Client: The target is an SCP2 domain-containing protein from Neobacillus: MIMIEILSKFVQALEHQAHVLPLIRKTDLQLHLEVNDQTAVLVFHNGEIFIKPDAVNQLTRFKISGTKDSFKLLLEGKEKLRKLERTGRLEVIAPLRTTLLLESIFYLTRPDDYLEKII

The starting nanobody, numbered sequentially like the target, is: QVQLQESGGGLVQAGGSLRLSCTTSGFTLKYTWNSWFRQAPGEEREFVGAITSGRDYTDYADSVKGRFTISRDNAKNTFYLQMNSLKTEDTAVYYCAKWQYPFYGGEFINEYYWGQGTQVTVSS

Folding the sequences together gives this model.
Amino acid sequence: MIMIEILSKFVQALEHQAHVLPLIRKTDLQLHLEVNDQTAVLVFHNGEIFIKPDAVNQLTRFKISGTKDSFKLLLEGKEKLRKLERTGRLEVIAPLRTTLLLESIFYLTRPDDYLEKII
Amino acid sequence: QVQLQESGGGLVQAGGSLRLSCTTSGFTLKYTWNSWFRQAPGEEREFVGAITSGRDYTDYADSVKGRFTISRDNAKNTFYLQMNSLKTEDTAVYYCAKWQYPFYGGEFINEYYWGQGTQVTVSS
Repeated sequence: MIMIEILSKFVQALEHQAHVLPLIRKTDLQLHLEVNDQTAVLVFHNGEIFIKPDAVNQLTRFKISGTKDSFKLLLEGKEKLRKLERTGRLEVIAPLRTTLLLESIFYLTRPDDYLEKII
Repeated sequence: QVQLQESGGGLVQAGGSLRLSCTTSGFTLKYTWNSWFRQAPGEEREFVGAITSGRDYTDYADSVKGRFTISRDNAKNTFYLQMNSLKTEDTAVYYCAKWQYPFYGGEFINEYYWGQGTQVTVSS
């Protein structure tokens, strides 16, 4: 439940941040996020991003695995994906090109800035 | 009041076709997943496929890919499951479901909403 909340904040922020939109327009993939024993799927499709439910059929081609605290750092844009991977805080299963693209998307997104605007 | 109602179930011979409908009401029109599930007697409910409400995205279980197609008509608040090349293994109660991502009052709720089910029977 807490992971879905963080992911929802990230998705809402991403859809309204103009500096990230060019990256997501060219991205078409399903990213599996394994947080402890829970799985969620982030879908990038046709310039949009959304969350796929747990009960939907899964592709395991691109996966990031780790702890809730590590995913919080990633999704809040506080630490780079590859640094979290190098320090053993996240495991990444993806080609380098895909990993670098995801790093840019995650690091440039700032959910807290967006949410402050709507309060 | 969230409501979903399936229709279009029945008896069909193997190799035949059938179209199910799910009429919905009471949903917030933000991001949602319009889904079909099925359950054979004595088995767990299994995912069949889904289509997004506002996006051109579909997903299907491997067992039905190429045979089943999900579509929607947002003006009628209805989504459909077209089932072709039916097999006896497709015999089940079919449920429509919506997954809505409610985020009201600072509380996050991850919920499915279910129809009552419609029987599909495929005879050999």

Consultant: None of these binders has been made or tested, so every structure and binding effect is a prediction.

Client: Is the D59G candidate a stronger or weaker binder than the start?

Consultant: Weaker, by prediction, so the start remains the current lead. The mutation removes a carboxylate from CDR2, but neither design docks convincingly, so contacts can't explain the loss.

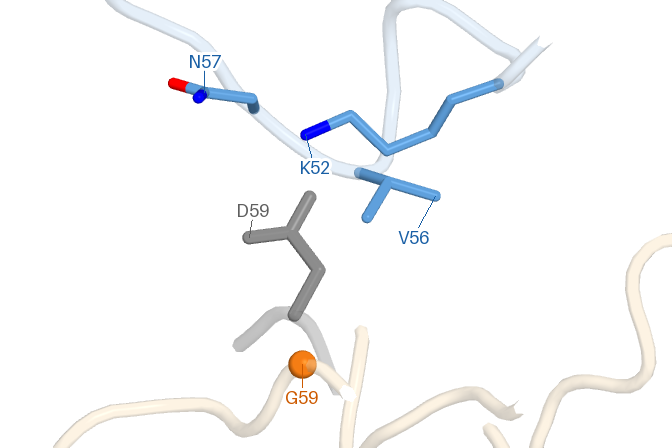
D59G, with the old side chain gray, the new residue orange, and target Lys52, Val56 and Asn57 blue. Each close-up shows one of several predicted models, with close polar atoms joined by dashes; the text follows the consensus of the predictions, so the two can differ.

Client: What is the net effect of Y31H on binding?

Consultant: A predicted gain, and it becomes the current lead. With a smaller, more polar ring in CDR1, the binder now settles into a definite pose. His31 itself makes no consistent target contact, so the cause is unclear.

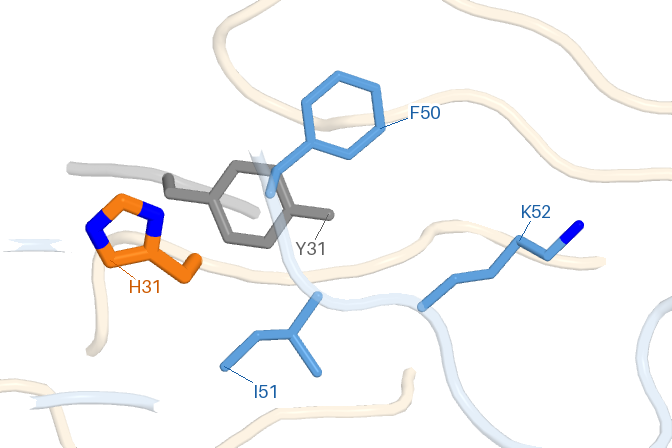
Y31H, with target Phe50, Ile51 and Lys52.

Client: Does R55S make it a weaker binder?

Consultant: No, predicted binding is about unchanged, and Arg55 stays. This CDR2 arginine forms salt bridges with target Glu15 and Glu48 and lies against Phe50, whereas serine only grazes Glu48 and Phe50. Binder Tyr112 also leaves target Pro53, but a new hydrogen bond from binder His31 to Glu15 may compensate.

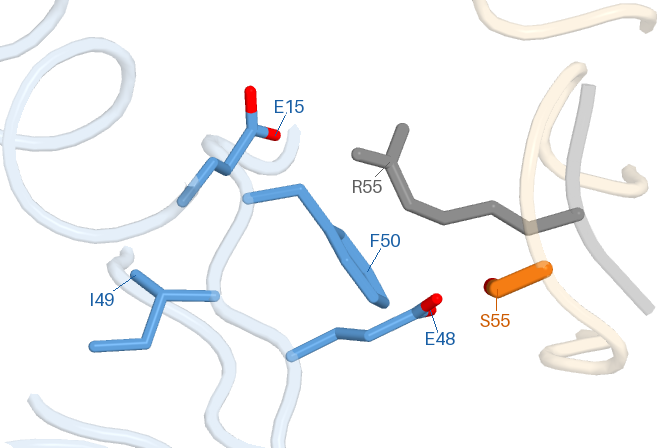
R55S, with target Glu15, Glu48, Ile49 and Phe50.

Client: Tell me if N110I compromises binding.

Consultant: Yes, severely in the model, so it is dropped. Asn110 in CDR3 rests against target Met1, and with isoleucine the binder has no reliable placement. That contact alone hardly explains so large a loss.

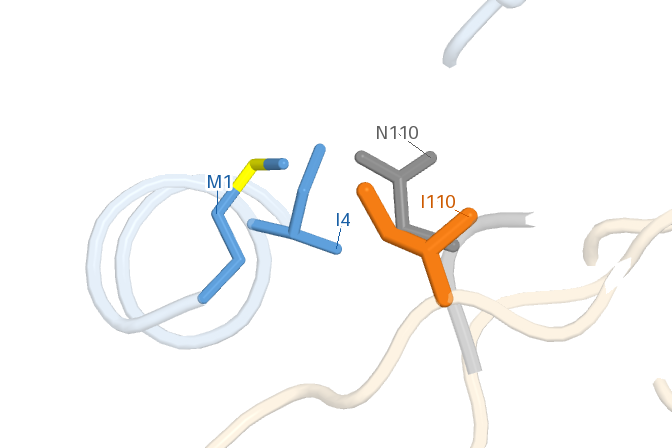
N110I laid onto the earlier design's pose, with target Met1 and Ile4.

Client: Briefly: Y57R and binding?

Consultant: It is predicted to impair it, so Tyr57 stays. This CDR2 tyrosine hydrogen-bonds to target Gln30 and covers Val43, His45 and Phe50 on the target's strands. With arginine the pose becomes uncertain, perhaps because a flexible, charged chain replaces a flat ring poorly.

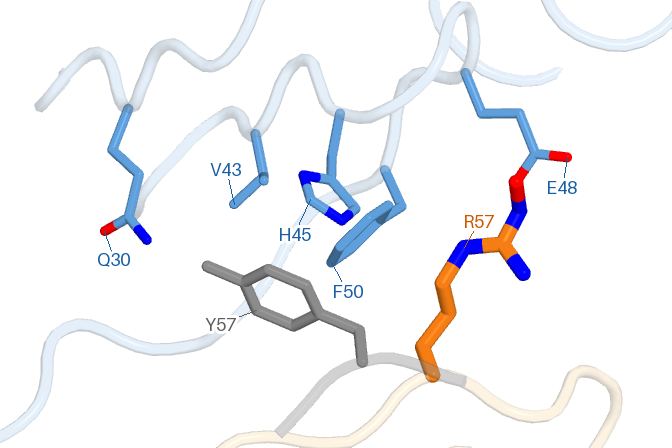
Y57R, with target Gln30, Val43, His45, Glu48 and Phe50.

Client: Does R55Q strengthen binding?

Consultant: Yes, in the prediction, and it becomes the current lead. Gln55 trades arginine's salt bridges and packing for a hydrogen bond to target Glu48. The pose shifts: binder Pro102 settles against target Ser8, Gln12 and Ile51, while binder Tyr101, Tyr104 and Asn110 lose their packing against Ile51, Gln12 and Met1, respectively. The gain may owe more to this rearrangement than to glutamine's own contact.

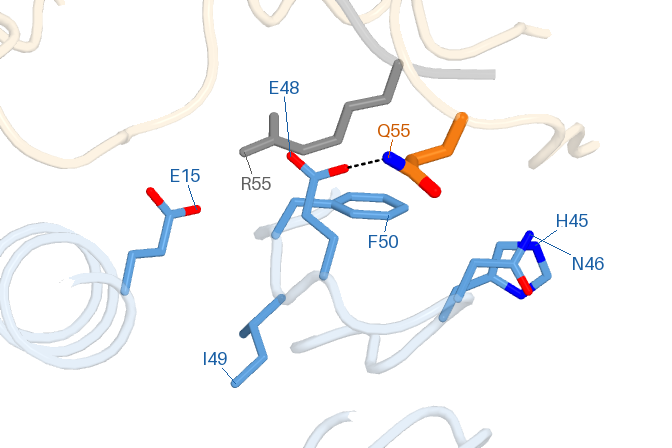
R55Q, with target Glu15, His45, Asn46, Glu48, Ile49 and Phe50.

Client: Is the Y57T candidate stronger or weaker than the current lead?

Consultant: Far weaker, as computed, and it is set aside. Without tyrosine's contacts to target Gln30, Val43, His45 and Phe50, no dependable pose emerges. Threonine is probably too short to span that patch.

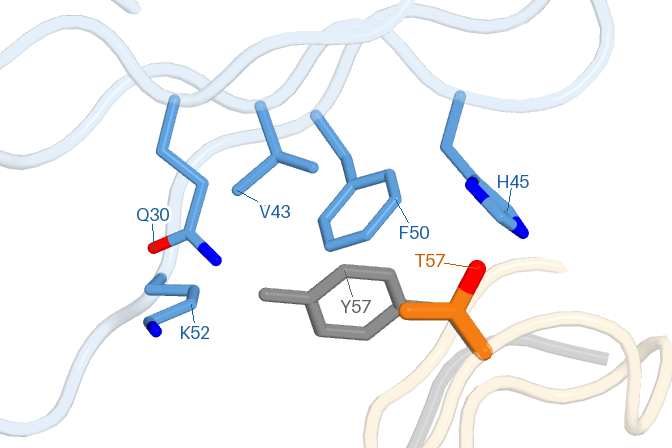
Y57T laid onto the earlier design's pose, with target Gln30, Val43, His45, Phe50 and Lys52.

Client: What is the net effect of P102G/Y112H?

Consultant: A predicted gain in binding, and both CDR3 mutations carry forward. Pro102's packing against target Ser8, Gln12 and Ile51 goes, as do Tyr112's contact with target Pro53 and hydrogen bond to Asp54. Neither replacement holds a steady contact.

The pose shifts again, so binder Lys30 forms a salt bridge and His31 a hydrogen bond with target Glu15, and binder Gln55 meets target Phe50. Meanwhile binder Tyr101 leaves Phe50, and Phe103 and Tyr104 lose backbone hydrogen bonds to target Gln12 and Glu15. The new CDR1 contacts may explain the gain, but this candidate can't assign it to either mutation.

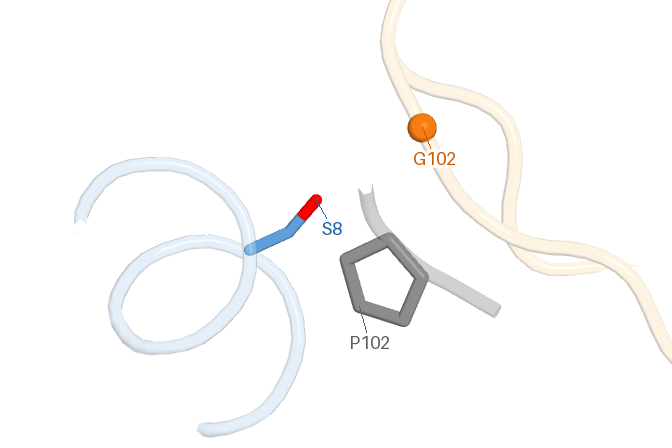
P102G, with the old binder laid onto the new pose beside target Ser8.

Client: Does F108Y weaken binding?

Consultant: No, modelled binding is about the same, and Phe108 stays. Either ring at this CDR3 position lies against Ile4 and Glu5 on the target's helix. Tyrosine gives up packing against Ser8 and hydrogen-bonds to the Glu5 backbone, apparently an even trade.

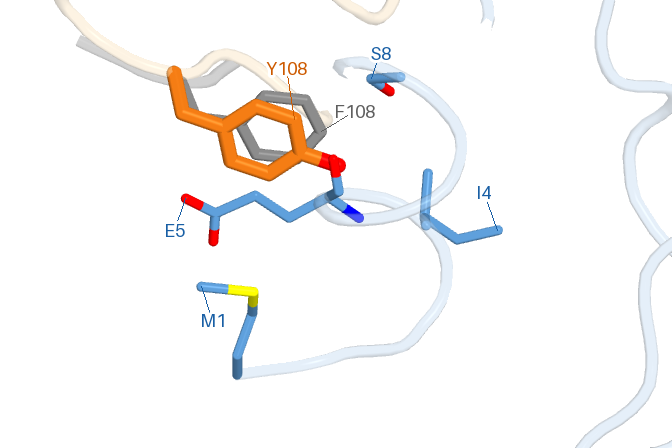
F108Y, with target Met1, Ile4, Glu5 and Ser8.

Client: Tell me if Q55S compromises binding.

Consultant: No, it is expected to stay intact, though the current lead keeps Gln55. Glutamine leans on target Glu48 and Phe50, while serine just brushes Glu48, suggesting that this packing adds little.

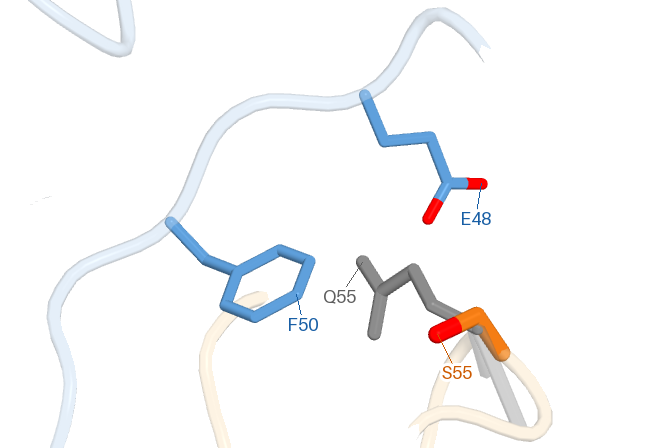
Q55S, with target Glu48 and Phe50.

Client: Briefly: K30T and binding?

Consultant: It impairs predicted binding, so Lys30 stays. This CDR1 lysine forms a salt bridge with Glu15 on the target's helix. Short, neutral threonine makes no lasting contact, and the lost charge pair is the likely cost.

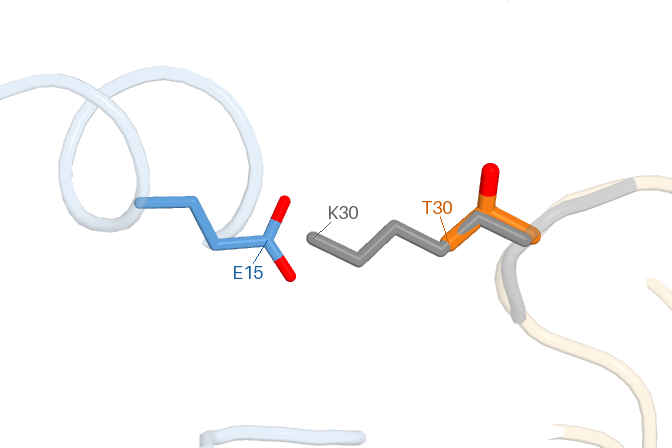
K30T, with target Glu15.

Client: Does Y57T strengthen binding when made in the current lead?

Consultant: No, computed binding gets far weaker, and Tyr57 stays. Threonine still touches target His45 and Phe50 but loses Val43 and the Gln30 hydrogen bond, and binder Gln55 slips off Phe50. This patch seems to need a broad ring.

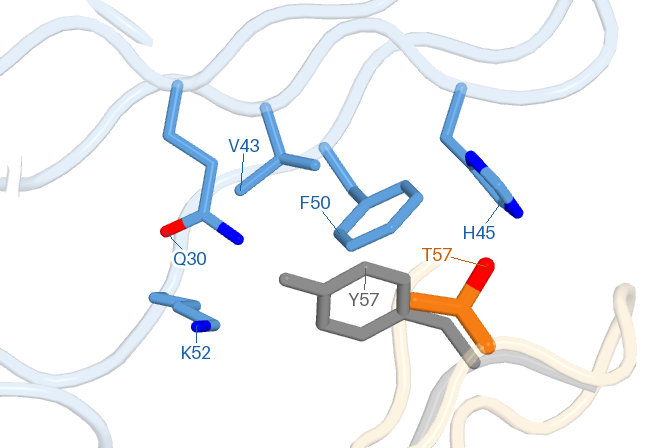
Y57T, with target Gln30, Val43, His45, Phe50 and Lys52.

Client: Is the K30R candidate a stronger or weaker binder?

Consultant: Neither; it is predicted to be on par, so Lys30 remains. Arginine keeps the salt bridge to target Glu15 and adds another to Glu48. A positive charge reaching Glu15 appears to be enough.

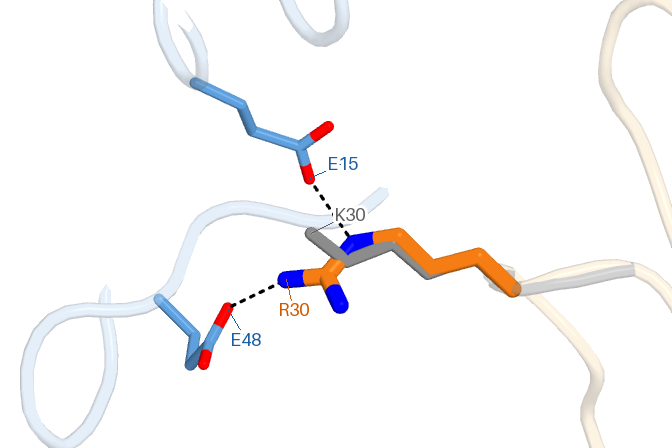
K30R, with target Glu15 and Glu48.

Client: What is the net effect of Y101R/F108L?

Consultant: A large predicted loss of binding, so neither is kept. In CDR3, Tyr101 presses against target Ile51 and hydrogen-bonds to its backbone, while Phe108 covers target Ile4, Glu5 and Ser8. The candidate can't be placed with confidence. Removing both rings plausibly loosens the hold on strand and helix together, but their shares can't be separated.

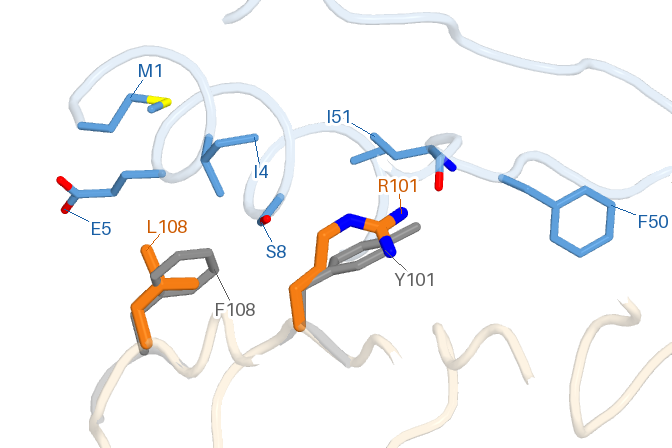
Y101R/F108L, with target Met1, Ile4, Glu5, Ser8, Phe50 and Ile51.

Client: Does W33L make it a weaker binder?

Consultant: Yes, weaker in the model, so Trp33 stays. This CDR1 tryptophan spans target Phe50, Lys52 and Pro53 and hydrogen-bonds to the Ile51 backbone. Leucine, smaller and lacking a side-chain donor, only skims Lys52 and Pro53, which probably explains the loss. Binder Tyr57 gains a hydrogen bond to Lys52, while framework Phe47 loses contact with target Ala55.

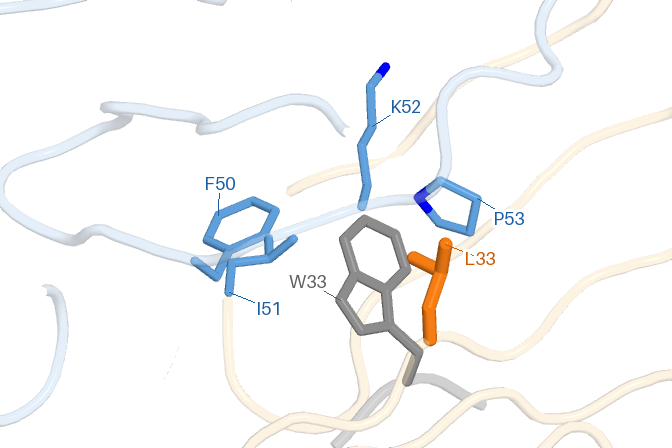
W33L, with target Phe50, Ile51, Lys52 and Pro53.

Client: Tell me if H112Y compromises binding.

Consultant: It doesn't; it strengthens predicted binding and becomes the current lead. His112 has no stable contact, and the restored tyrosine only grazes target Pro53, so the benefit may be indirect. Binder Phe103 now lies against target Glu5 and Ser8 and regains its backbone hydrogen bond to Gln12, although binder Gln55 leaves target Phe50 and Phe108 leaves Ser8. This suggests that P102G drives the earlier paired gain.

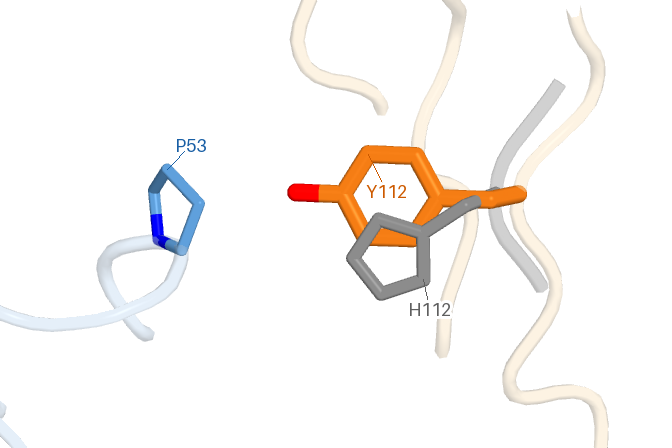
H112Y, with target Pro53.

Client: Briefly: G102L and binding?

Consultant: It greatly impairs modelled binding, so Gly102 stays. Both residues make only glancing contact with target Ser8 and Gln12, and binder Gln55 and Phe108 even regain packing against target Phe50 and Ser8. The contacts don't explain the loss; perhaps CDR3 benefits from glycine's backbone freedom.

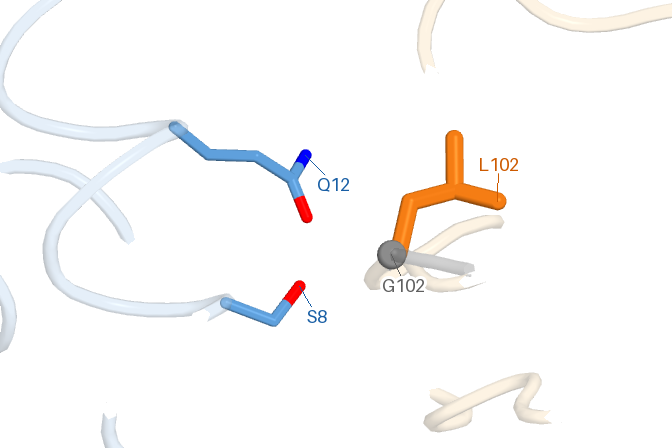
G102L, with target Ser8 and Gln12.

Client: Does Y57F strengthen binding?

Consultant: No, predicted binding stays about the same, and Tyr57 is retained. Phenylalanine loses the hydrogen bond to target Gln30 but still covers Val43, His45 and Phe50, and adds Lys52. Binder Asp59 stops packing against Lys52, while binder Lys30 gains packing against target Glu15. The ring seems to matter more than the hydroxyl.

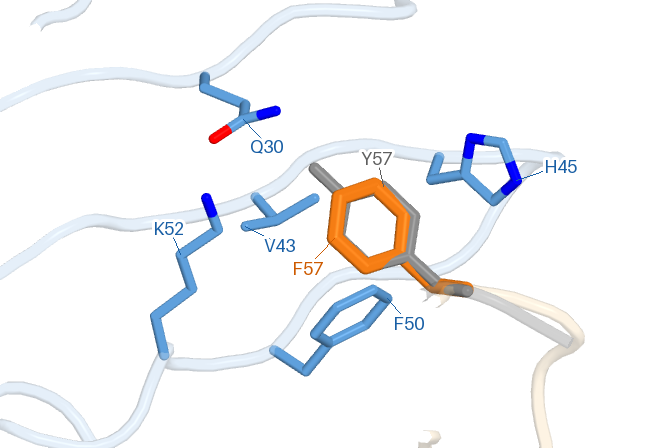
Y57F, with target Gln30, Val43, His45, Phe50 and Lys52.

Client: Which candidate ranks best overall?

Consultant: The one carrying Y31H/R55Q/P102G, predicted to bind far better than the start, with a confidently modelled interface: QVQLQESGGGLVQAGGSLRLSCTTSGFTLKHTWNSWFRQAPGEEREFVGAITSGQDYTDYADSVKGRFTISRDNAKNTFYLQMNSLKTEDTAVYYCAKWQYGFYGGEFINEYYWGQGTQVTVSS

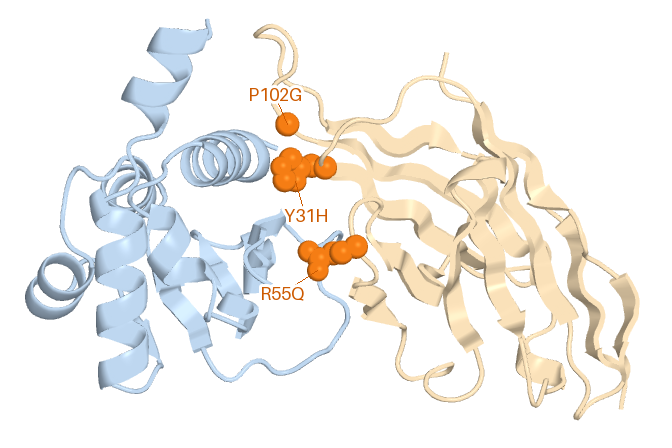
The whole complex, with the target pale blue, the binder pale orange and Y31H/R55Q/P102G as orange spheres.

Client: What does this target want from a binder?

Consultant: The predictions favor aromatic side chains across its strands and helix. Binder position 57 needs a ring, tyrosine or phenylalanine, over target Val43, His45 and Phe50. Binder Trp33 and Tyr101 pack along the target's Phe50 to Pro53 stretch and hydrogen-bond to the Ile51 backbone, while phenylalanine or tyrosine at 108 covers target Ile4 and Glu5. Binder Trp99 and Phe103 add packing, though no candidate varies them.

Among the polar contacts, the predictions favor lysine or arginine at 30 and histidine at 31 facing target Glu15, and aspartate at 59 pairing with target Lys52. Glutamine or serine serves at 55, and CDR3 does best with Gly102, Asn110 and Tyr112. They argue against threonine or arginine at 57, leucine at 33 or 102, isoleucine at 110, removing the charge at 30 or 59, and replacing the rings at 101 and 108 together.